# Fitting an antibody to a polyketide synthase carrier domain

How can a binder grip a surface where greasy side chains, charged groups and exposed backbone lie side by side? Covering nonpolar atoms is generally favorable, but polar atoms that lose their water need new partners. This is the problem posed by a site on the carrier domain of the highly reducing polyketide synthase rstn3 from Aspergillus nomiae NRRL. All structures and binding effects described here are computed, not measured.

Target sequence: AVKVTTLGLILARFSKLVLLPVHKIDPGKALAHYGMDSMISAELKSWAWKEFTVDLPFLGLLDQSLTFDDLAEKVVALA

Starting antibody Fv: VH: QVQLVQSGAEVKKPGASVKVSCKAFGYTFTKYPMHWVRQAPGQGLEWVGWIMLSNGLTNYAQKFQGRVTMTRDTSISTAYMELSRLRSDDTAVYYCARTGFSGDDEEIWGQGTMVTVSS VL: DIQMTQSPSSVSASVGDRVTIACRASESVSTYLNWYQQRPGKAPQLLIYAASSLASGVPSRFSGSGSGTDFTLTINSLQPEDFATYYCQQENNSPLTFGGGTKLEIK

Computed backbone of the complex, before any changes:
Amino acid sequence: AVKVTTLGLILARFSKLVLLPVHKIDPGKALAHYGMDSMISAELKSWAWKEFTVDLPFLGLLDQSLTFDDLAEKVVALA
Amino acid sequence: QVQLVQSGAEVKKPGASVKVSCKAFGYTFTKYPMHWVRQAPGQGLEWVGWIMLSNGLTNYAQKFQGRVTMTRDTSISTAYMELSRLRSDDTAVYYCARTGFSGDDEEIWGQGTMVTVSS
Amino acid sequence: DIQMTQSPSSVSASVGDRVTIACRASESVSTYLNWYQQRPGKAPQLLIYAASSLASGVPSRFSGSGSGTDFTLTINSLQPEDFATYYCQQENNSPLTFGGGTKLEIK
């Protein structure tokens, strides 16, 4: 429940950053698959602090294998 | 053979609830989102919502908020849409549709389930 | 909600004709615009996705164009099986919304 809610918020935010509707994003794929870059990483890091009071490492968000599911788990664990 | 098979027609009275099922065959059920779309007799198509089958995340059209619940049972590859407090203008054929993600044009529709709401 | 307006609501045409159907969104939907065909008594079938991409198995006589708010479906050299109702549908914003439909009838 908490993970699913967190995943939904992450997908909604990422969707706005890359201009891709949420239902077109496979949460089992890497963020890199959908156009994650250093600008988007910085935006997500800043947003995660504001939204969850969680400090996500900038370089960790650029990990080519990090999926949306993985990210949701990390956020839940750190909050 | 990829297909979606829906439950049979339903006749309900106003105020009741209906739960339509959609069983998937021939593909990994949880890989794709499932949409629900309805069509009143002689009318156009209306989106009800979607569910991500891997995790249960849902998104409903505002007009159905509070009356619709979309669920799934992954053990039997079946998605469900429940609509409560039925009224006569809920009379429609209800379709489930598996859509693709970005870069994927594969889309499969169920055969439709007629729900008739009459007193 | 983004309103999708289709025109015309119906069109009568002959086999071999070229038909165009317009779809207008009340605000930009970028290229997140699909076209569906629905034959009587059948579920809709995807024809065009991403405004202009042909879905798998769809004949090349179908084409889509446009971005933003104004979109067109074109059917070149109509065939008997093309007489159906056509819907545009945006998927840029929730709720996903359909146009009112265009019924294509044989003249």

The prefixes H: and L: mark the binder's heavy and light chains, and unprefixed residues belong to the target. Numbering is sequential along each chain.

## Variant 1

Q: In CDR-L3, L:Glu91 hydrogen-bonds to His23 and forms a salt bridge with Lys24, while L:Leu96 rests against His23. Would L: glutamate 91 to leucine with L: leucine 96 to tyrosine make a stronger or a weaker candidate?

A: Far weaker, by prediction. No reliable binding pose emerges. Lost polar pairing or added bulk could be responsible.

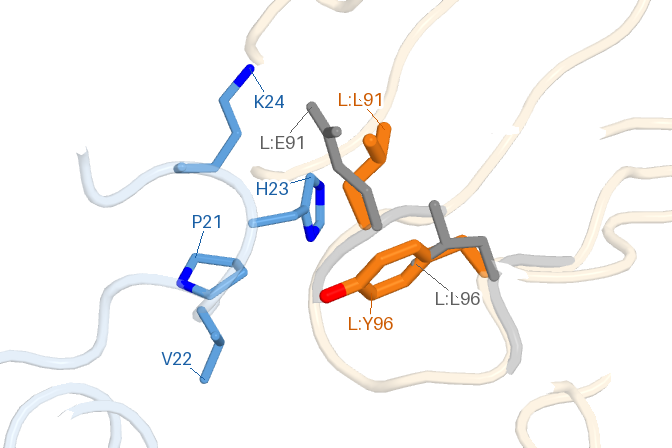
L: glutamate 91 to leucine and L: leucine 96 to tyrosine are overlaid on the earlier pose, with old side chains gray, new ones orange and target Pro21 through Lys24 blue. Dashes in these pictures mark polar contacts in a single prediction; the text counts only contacts that most of the models share.

## Variant 2

Q: L: glutamate 91 to alanine changes only that partner of His23 and Lys24. Is predicted binding gained or reduced?

A: Greatly reduced. The binder cannot be placed with confidence. The position probably needs a side chain that can reach and hydrogen-bond to the target.

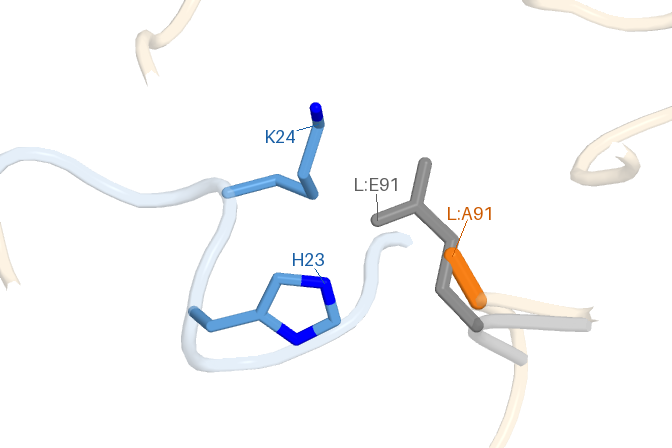
L: glutamate 91 to alanine is overlaid on the earlier pose beside His23 and Lys24.

## Variant 3

Q: H:Pro33 in CDR-H1 grazes His23, and H:Met52 in CDR-H2 lies against Leu11, Val22 and Pro27. Do H: proline 33 to serine and H: methionine 52 to tyrosine weaken binding?

A: Yes, predicted binding falls sharply, and the pose is uncertain. A rigid ring may fit this nonpolar patch less well than flexible methionine, though the serine could also matter.

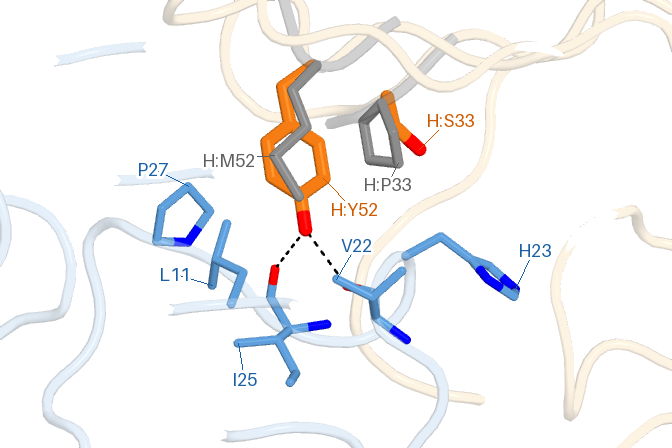
H: methionine 52 to tyrosine and H: proline 33 to serine appear with Leu11, Val22, His23 and Pro27.

## Variant 4

Q: H:Ser102 in CDR-H3 touches Leu20 and bonds backbone to backbone with Lys24; L:Leu96 contacts His23. Do H: serine 102 to arginine and L: leucine 96 to alanine reduce affinity?

A: Yes, predicted affinity drops steeply, leaving no dependable pose. Arginine may repel Lys24, or alanine may leave His23 poorly covered.

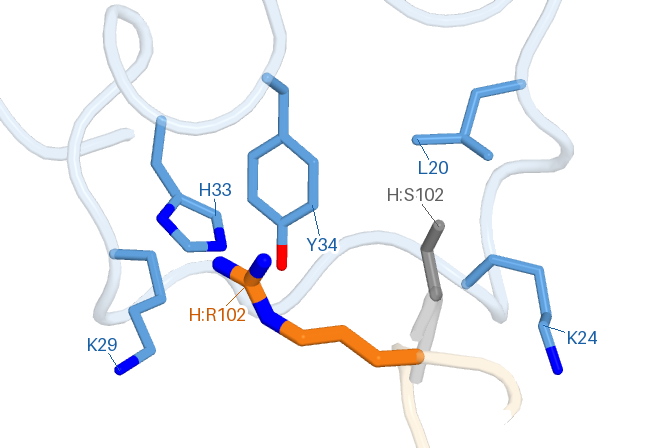
H: serine 102 to arginine is overlaid on the earlier pose near Leu20, Lys24 and Lys29.

## Variant 5

Q: H:Lys31 in CDR-H1 has no lasting target contact, while H:Leu57 in CDR-H2 covers Val4 and Gly8. Do H: lysine 31 to histidine and H: leucine 57 to glutamine compromise recognition?

A: Yes, modelled recognition suffers badly. No trustworthy pose remains. Polar glutamine plausibly suits this nonpolar helix face poorly, but its effect is not isolated.

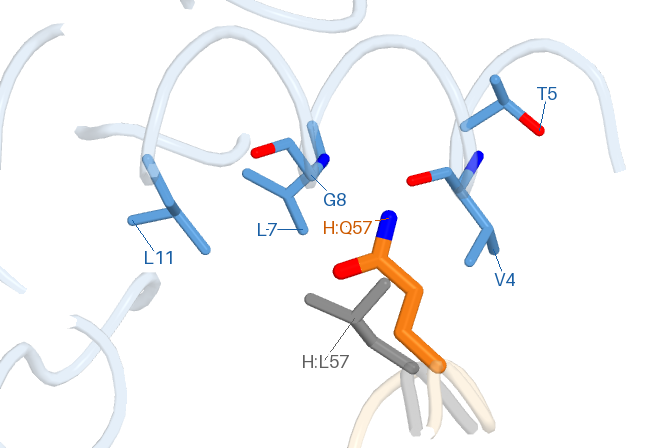
H: leucine 57 to glutamine is overlaid on the earlier pose beside Val4 and Gly8.

## Variant 6

Q: L:Asn92 in CDR-L3 only brushes Pro21. Which better describes the L: asparagine 92 to leucine variant: stronger than the best design so far, still the start, or weaker?

A: A stronger predicted binder, and the substitution is kept. Leucine settles against Leu19, while H:Asn55 loses its packing with Leu7 and H:Ser102 loses both its contacts. Nonpolar burial may outweigh these losses, though the contacts alone do not settle it.

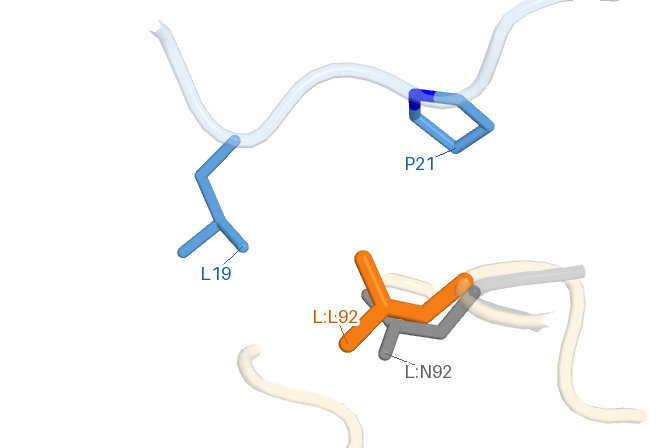
L: asparagine 92 to leucine appears with Leu19 and Pro21.

## Variant 7

Q: H:Pro33 grazes His23; L:Tyr32 in CDR-L1 covers Leu20 and Pro21 and hydrogen-bonds to the Leu19 backbone. Would H: proline 33 to leucine with L: tyrosine 32 to tryptophan make a stronger or a weaker candidate?

A: Stronger, by prediction, and both carry forward. H:Leu33 presses against His23, L:Trp32 spans Leu20, Pro21 and Lys24, and H:Phe101 reaches Pro27. The Leu19 bond disappears, as do the H:Gly100 bond to Lys24 and the His23 contacts of H:His35 and H:Phe101. Broader packing from either substitution may compensate.

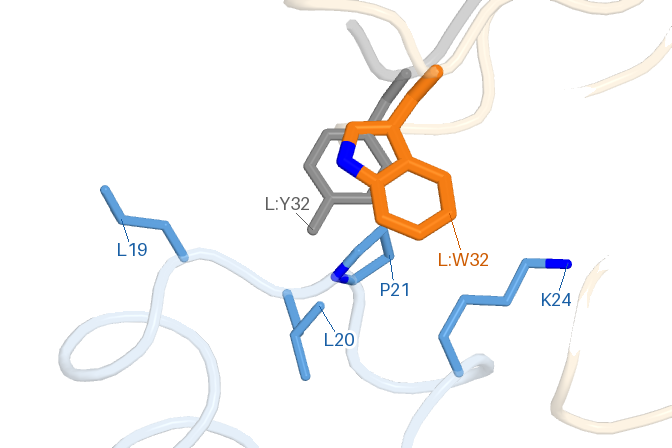
L: tyrosine 32 to tryptophan is shown with Leu19, Leu20, Pro21 and Lys24.

## Variant 8

Q: H:Asn55 in CDR-H2 now skims Val4, Leu7 and Pro27, and H:Gly103 in CDR-H3 makes no consistent contact. Is predicted binding gained or reduced with H: asparagine 55 to tyrosine and H: glycine 103 to asparagine?

A: Gained, and both join the best design so far. H:Tyr55 lies against Leu7, Pro27 and Asp69 and hydrogen-bonds to the Gly28 backbone. H:Asn103 bonds to Lys24, and H:Met52 regains Val22. Either substitution could help by filling space while satisfying a polar group.

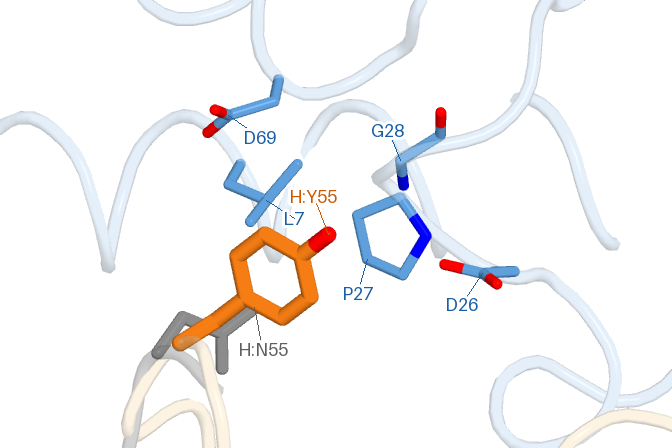
H: asparagine 55 to tyrosine appears with Leu7, Pro27, Gly28 and Asp69.

## Variant 9

Q: H:Phe101 in CDR-H3 lies along the target loop from Lys24 through Pro27. Does H: phenylalanine 101 to asparagine weaken binding?

A: Yes, predicted binding is far weaker. Asparagine retains only Asp26, suggesting that a small amide cannot replace the ring's broad face.

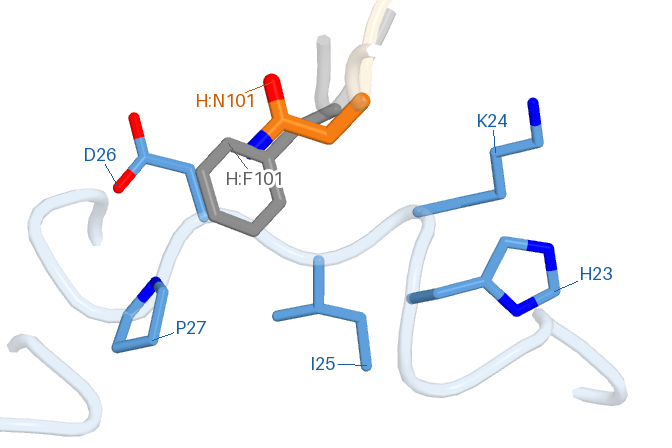
H: phenylalanine 101 to asparagine is shown beside His23 through Pro27.

## Variant 10

Q: H:Leu57 covers Val4 and Gly8, and L:Leu92 now rests on Pro21. Do H: leucine 57 to lysine and L: leucine 92 to threonine reduce affinity?

A: Yes, predicted affinity falls greatly, with no convincing pose. Both substitutions bring polar groups to nonpolar contacts, so either may be costly.

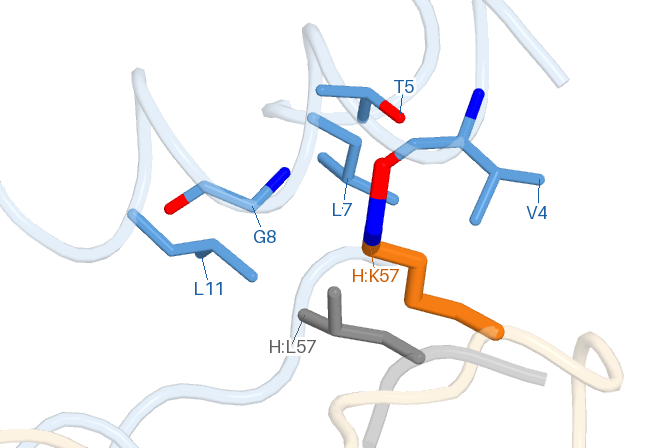
H: leucine 57 to lysine appears near Val4, Leu7 and Gly8.

## Variant 11

Q: H:Tyr55 contacts Leu7, Pro27, Gly28 and Asp69, while H:Phe101 spans Lys24 through Pro27. Do H: tyrosine 55 to phenylalanine and H: phenylalanine 101 to valine compromise recognition?

A: Yes, modelled recognition is severely compromised. H:Phe55 keeps the packing but lacks the Gly28 hydrogen bond, and H:Val101 reaches only Asp26. Valine loses the same contacts as asparagine, so nonpolar character alone is probably insufficient there.

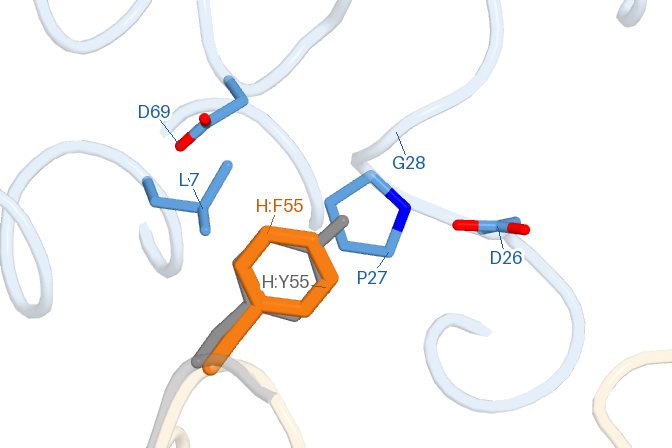
H: tyrosine 55 to phenylalanine is shown with Leu7, Pro27, Gly28 and Asp69.

## Variant 12

Q: H:Gly100 in CDR-H3 lightly touches His23 and Lys24. Which better describes the H: glycine 100 to arginine variant: stronger than the best design so far, or weaker?

A: A weaker predicted binder. Arginine finds no stable target partner, and H:Met52 loses Val22. Glycine may permit a loop shape that a large side chain disturbs.

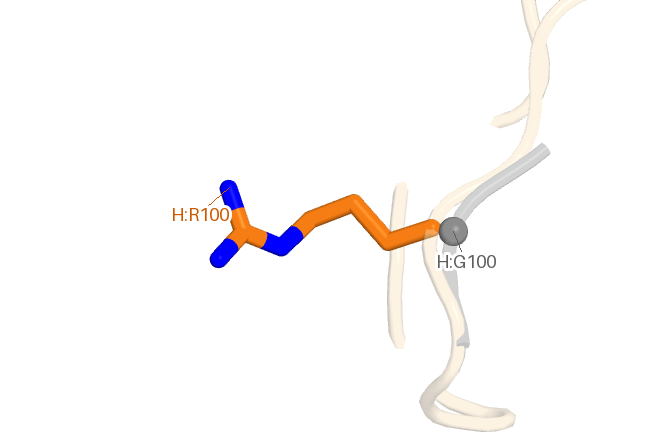
H: glycine 100 to arginine is shown with no target residue close enough to draw.

## Variant 13

Q: H:Met52 contacts Leu11, Val22 and Pro27, and H:Gly100 skims His23 and Lys24. Would H: methionine 52 to tyrosine with H: glycine 100 to leucine make a stronger or a weaker candidate?

A: Far weaker, by prediction. H:Tyr52 keeps only Pro27, and H:Leu100 scarcely reaches Lys24. The hydrogen bonds from H:Tyr55 to Gly28 and H:Asn103 to Lys24 also vanish, suggesting that added bulk displaces neighboring contacts.

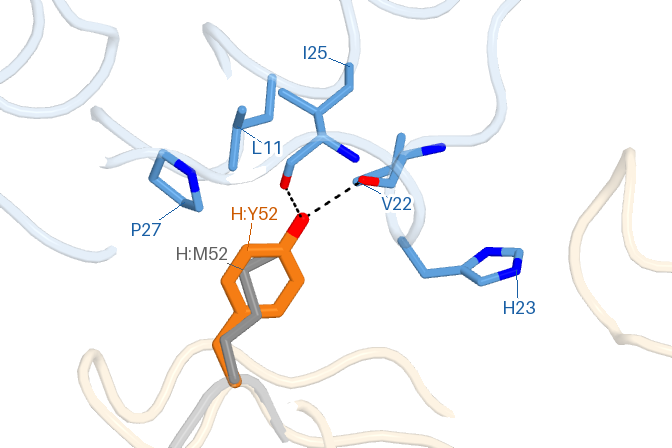
H: methionine 52 to tyrosine appears with Leu11, Val22 and Pro27.

## Variant 14

Q: H: phenylalanine 101 to tryptophan enlarges the ring lying along Lys24 through Pro27. Is predicted binding gained or reduced?

A: Reduced. Tryptophan keeps those contacts and adds a hydrogen bond to the Ile25 backbone, so the contacts do not explain the result. Accommodating the larger ring may introduce strain.

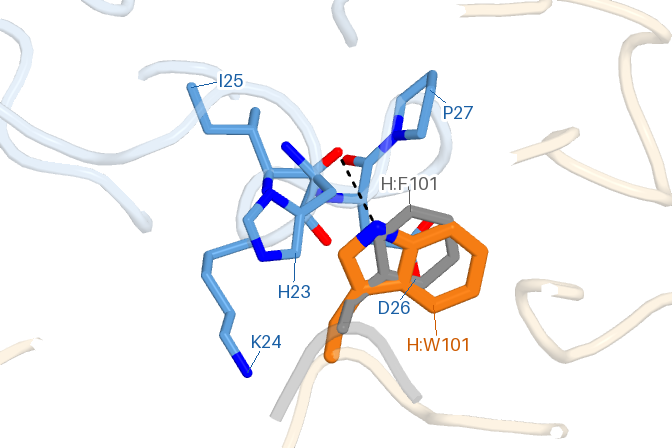
H: phenylalanine 101 to tryptophan is shown beside His23 through Pro27.

## Variant 15

Q: H:Leu33 rests against His23, and L:Trp32 covers Leu20, Pro21 and Lys24. Do H: leucine 33 to lysine and L: tryptophan 32 to tyrosine weaken binding?

A: Yes, predicted binding weakens. H:Lys33 still touches His23 and bonds to its backbone, but L:Tyr32 misses Leu20 and H:Met52 loses Val22. L:Glu91 trades its side-chain bond to His23 for a backbone one. Reduced nonpolar coverage may contribute.

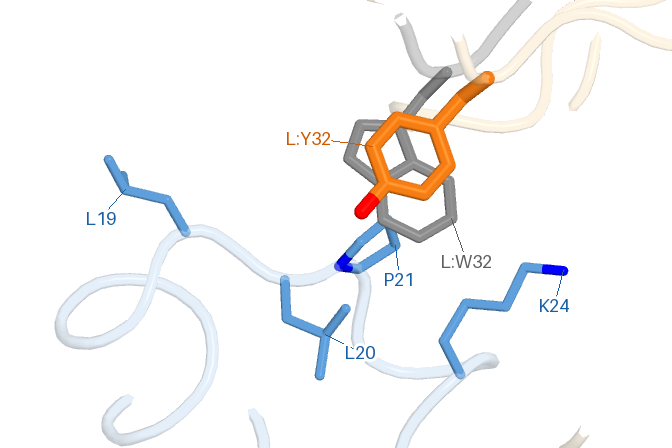
L: tryptophan 32 to tyrosine appears with Leu20, Pro21 and Lys24.

## Variant 16

Q: H:Leu33 contacts His23, while H:Tyr55 meets Leu7, Pro27 and Asp69 and bonds to Gly28. Do H: leucine 33 to threonine and H: tyrosine 55 to phenylalanine reduce affinity?

A: Yes, predicted affinity decreases. Threonine loses hold of His23, and phenylalanine preserves the packing without the hydrogen bond. H:Met52 also loses Leu11, and L:Glu91 its salt bridge. The cost may be shared among these losses.

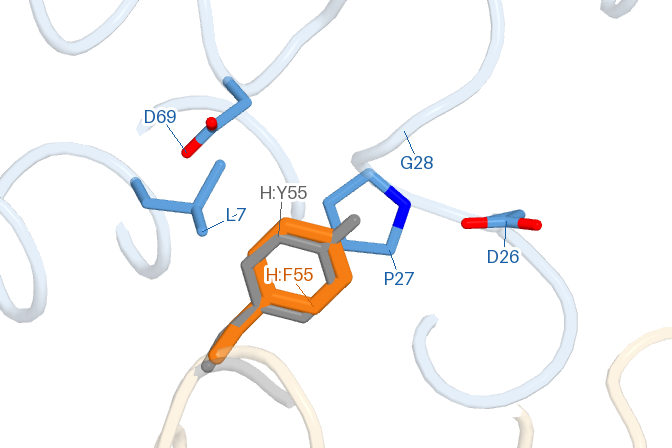
H: tyrosine 55 to phenylalanine is drawn beside Leu7, Pro27, Gly28 and Asp69.

## Variant 17

Q: H:Phe101 spans Lys24 through Pro27, and L:Glu91 pairs with His23 and Lys24. Do H: phenylalanine 101 to tyrosine and L: glutamate 91 to glutamine compromise recognition?

A: No, modelled recognition is about the same, and neither substitution is kept. Tyrosine covers the same stretch, while glutamine retains the His23 hydrogen bond without the salt bridge. That bond probably matters more than the charge, unless tyrosine offsets a loss.

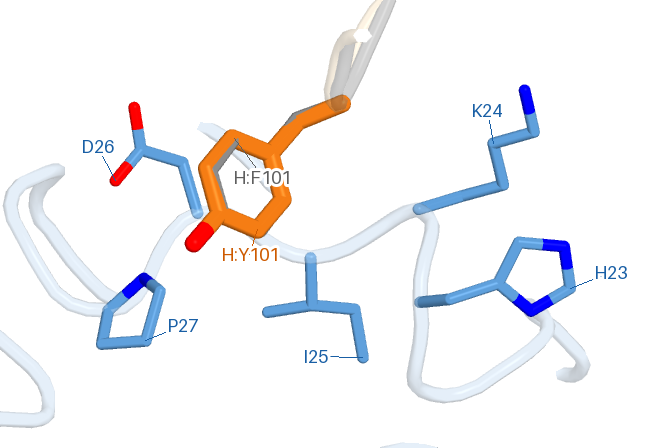
H: phenylalanine 101 to tyrosine appears beside His23 through Pro27.

## Variant 18

Q: H: glycine 100 to leucine, on its own, replaces a residue that grazes His23 and Lys24. Which better describes this variant: stronger than the best design so far, or weaker?

A: A weaker predicted binder. Like arginine, leucine makes no lasting target contact, and H:Met52 loses Val22, again suggesting a disturbed loop. The drop is smaller than in variant 13, implying that H:Tyr52 adds its own penalty there.

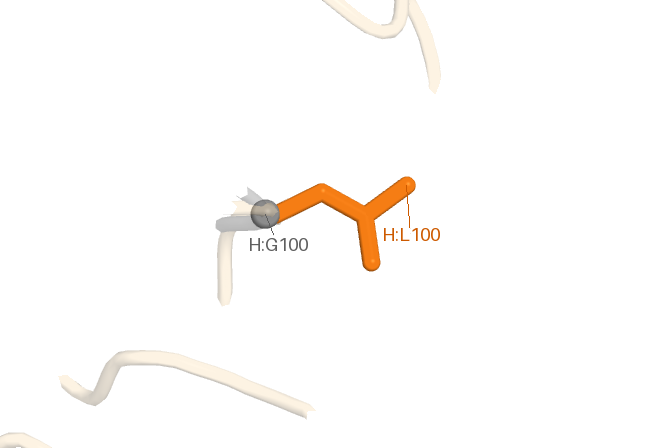
H: glycine 100 to leucine is shown with no target residue near enough to draw.

## The resulting design

Variant 8 is the overall best, with a confidently modelled interface and far better predicted binding than the start. It carries H:Leu33, H:Tyr55, H:Asn103, L:Trp32 and L:Leu92.

Final sequence: VH: QVQLVQSGAEVKKPGASVKVSCKAFGYTFTKYLMHWVRQAPGQGLEWVGWIMLSYGLTNYAQKFQGRVTMTRDTSISTAYMELSRLRSDDTAVYYCARTGFSNDDEEIWGQGTMVTVSS VL: DIQMTQSPSSVSASVGDRVTIACRASESVSTWLNWYQQRPGKAPQLLIYAASSLASGVPSRFSGSGSGTDFTLTINSLQPEDFATYYCQQELNSPLTFGGGTKLEIK

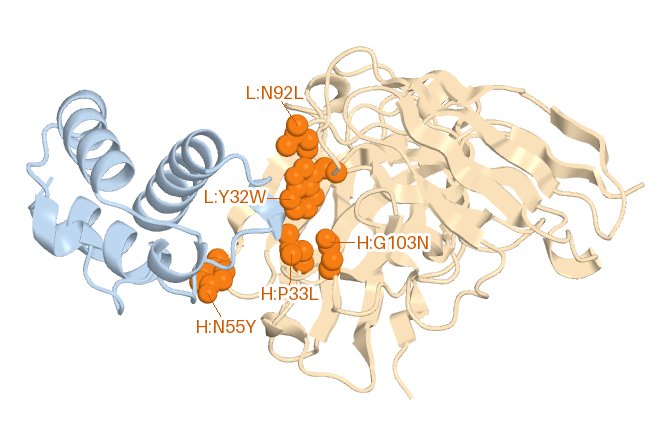
The whole complex shows the target in pale blue and the binder in pale orange, with side chains that differ from the start as orange spheres.

## What this target wants from a binder

The predictions favor broad packing along the target loop from Leu20 to Gly28, with a few well-placed hydrogen bonds. His23 is surrounded by H:Leu33, L:Leu96 and H:Trp50 (which no variant changes), and it appears to need a polar partner at L:91, either glutamate or possibly glutamine. H:101 calls for a ring the size of phenylalanine or tyrosine.

Around Pro21, the favored side chains are tryptophan at L:32 and leucine at L:92. Toward the helix bearing Val4 and Leu11, they are flexible methionine at H:52 and leucine at H:57. H:Tyr55 and H:Asn103 supply hydrogen bonds to Gly28 and Lys24. Several of these preferences rest on paired substitutions and are less certain individually.

The predictions argue against small side chains or tryptophan at H:101, nonpolar ones at L:91, bulk in place of H:Gly100, tyrosine at H:52 and probably polar groups at H:57. They reward overall fit, which an extra hydrogen bond does not guarantee.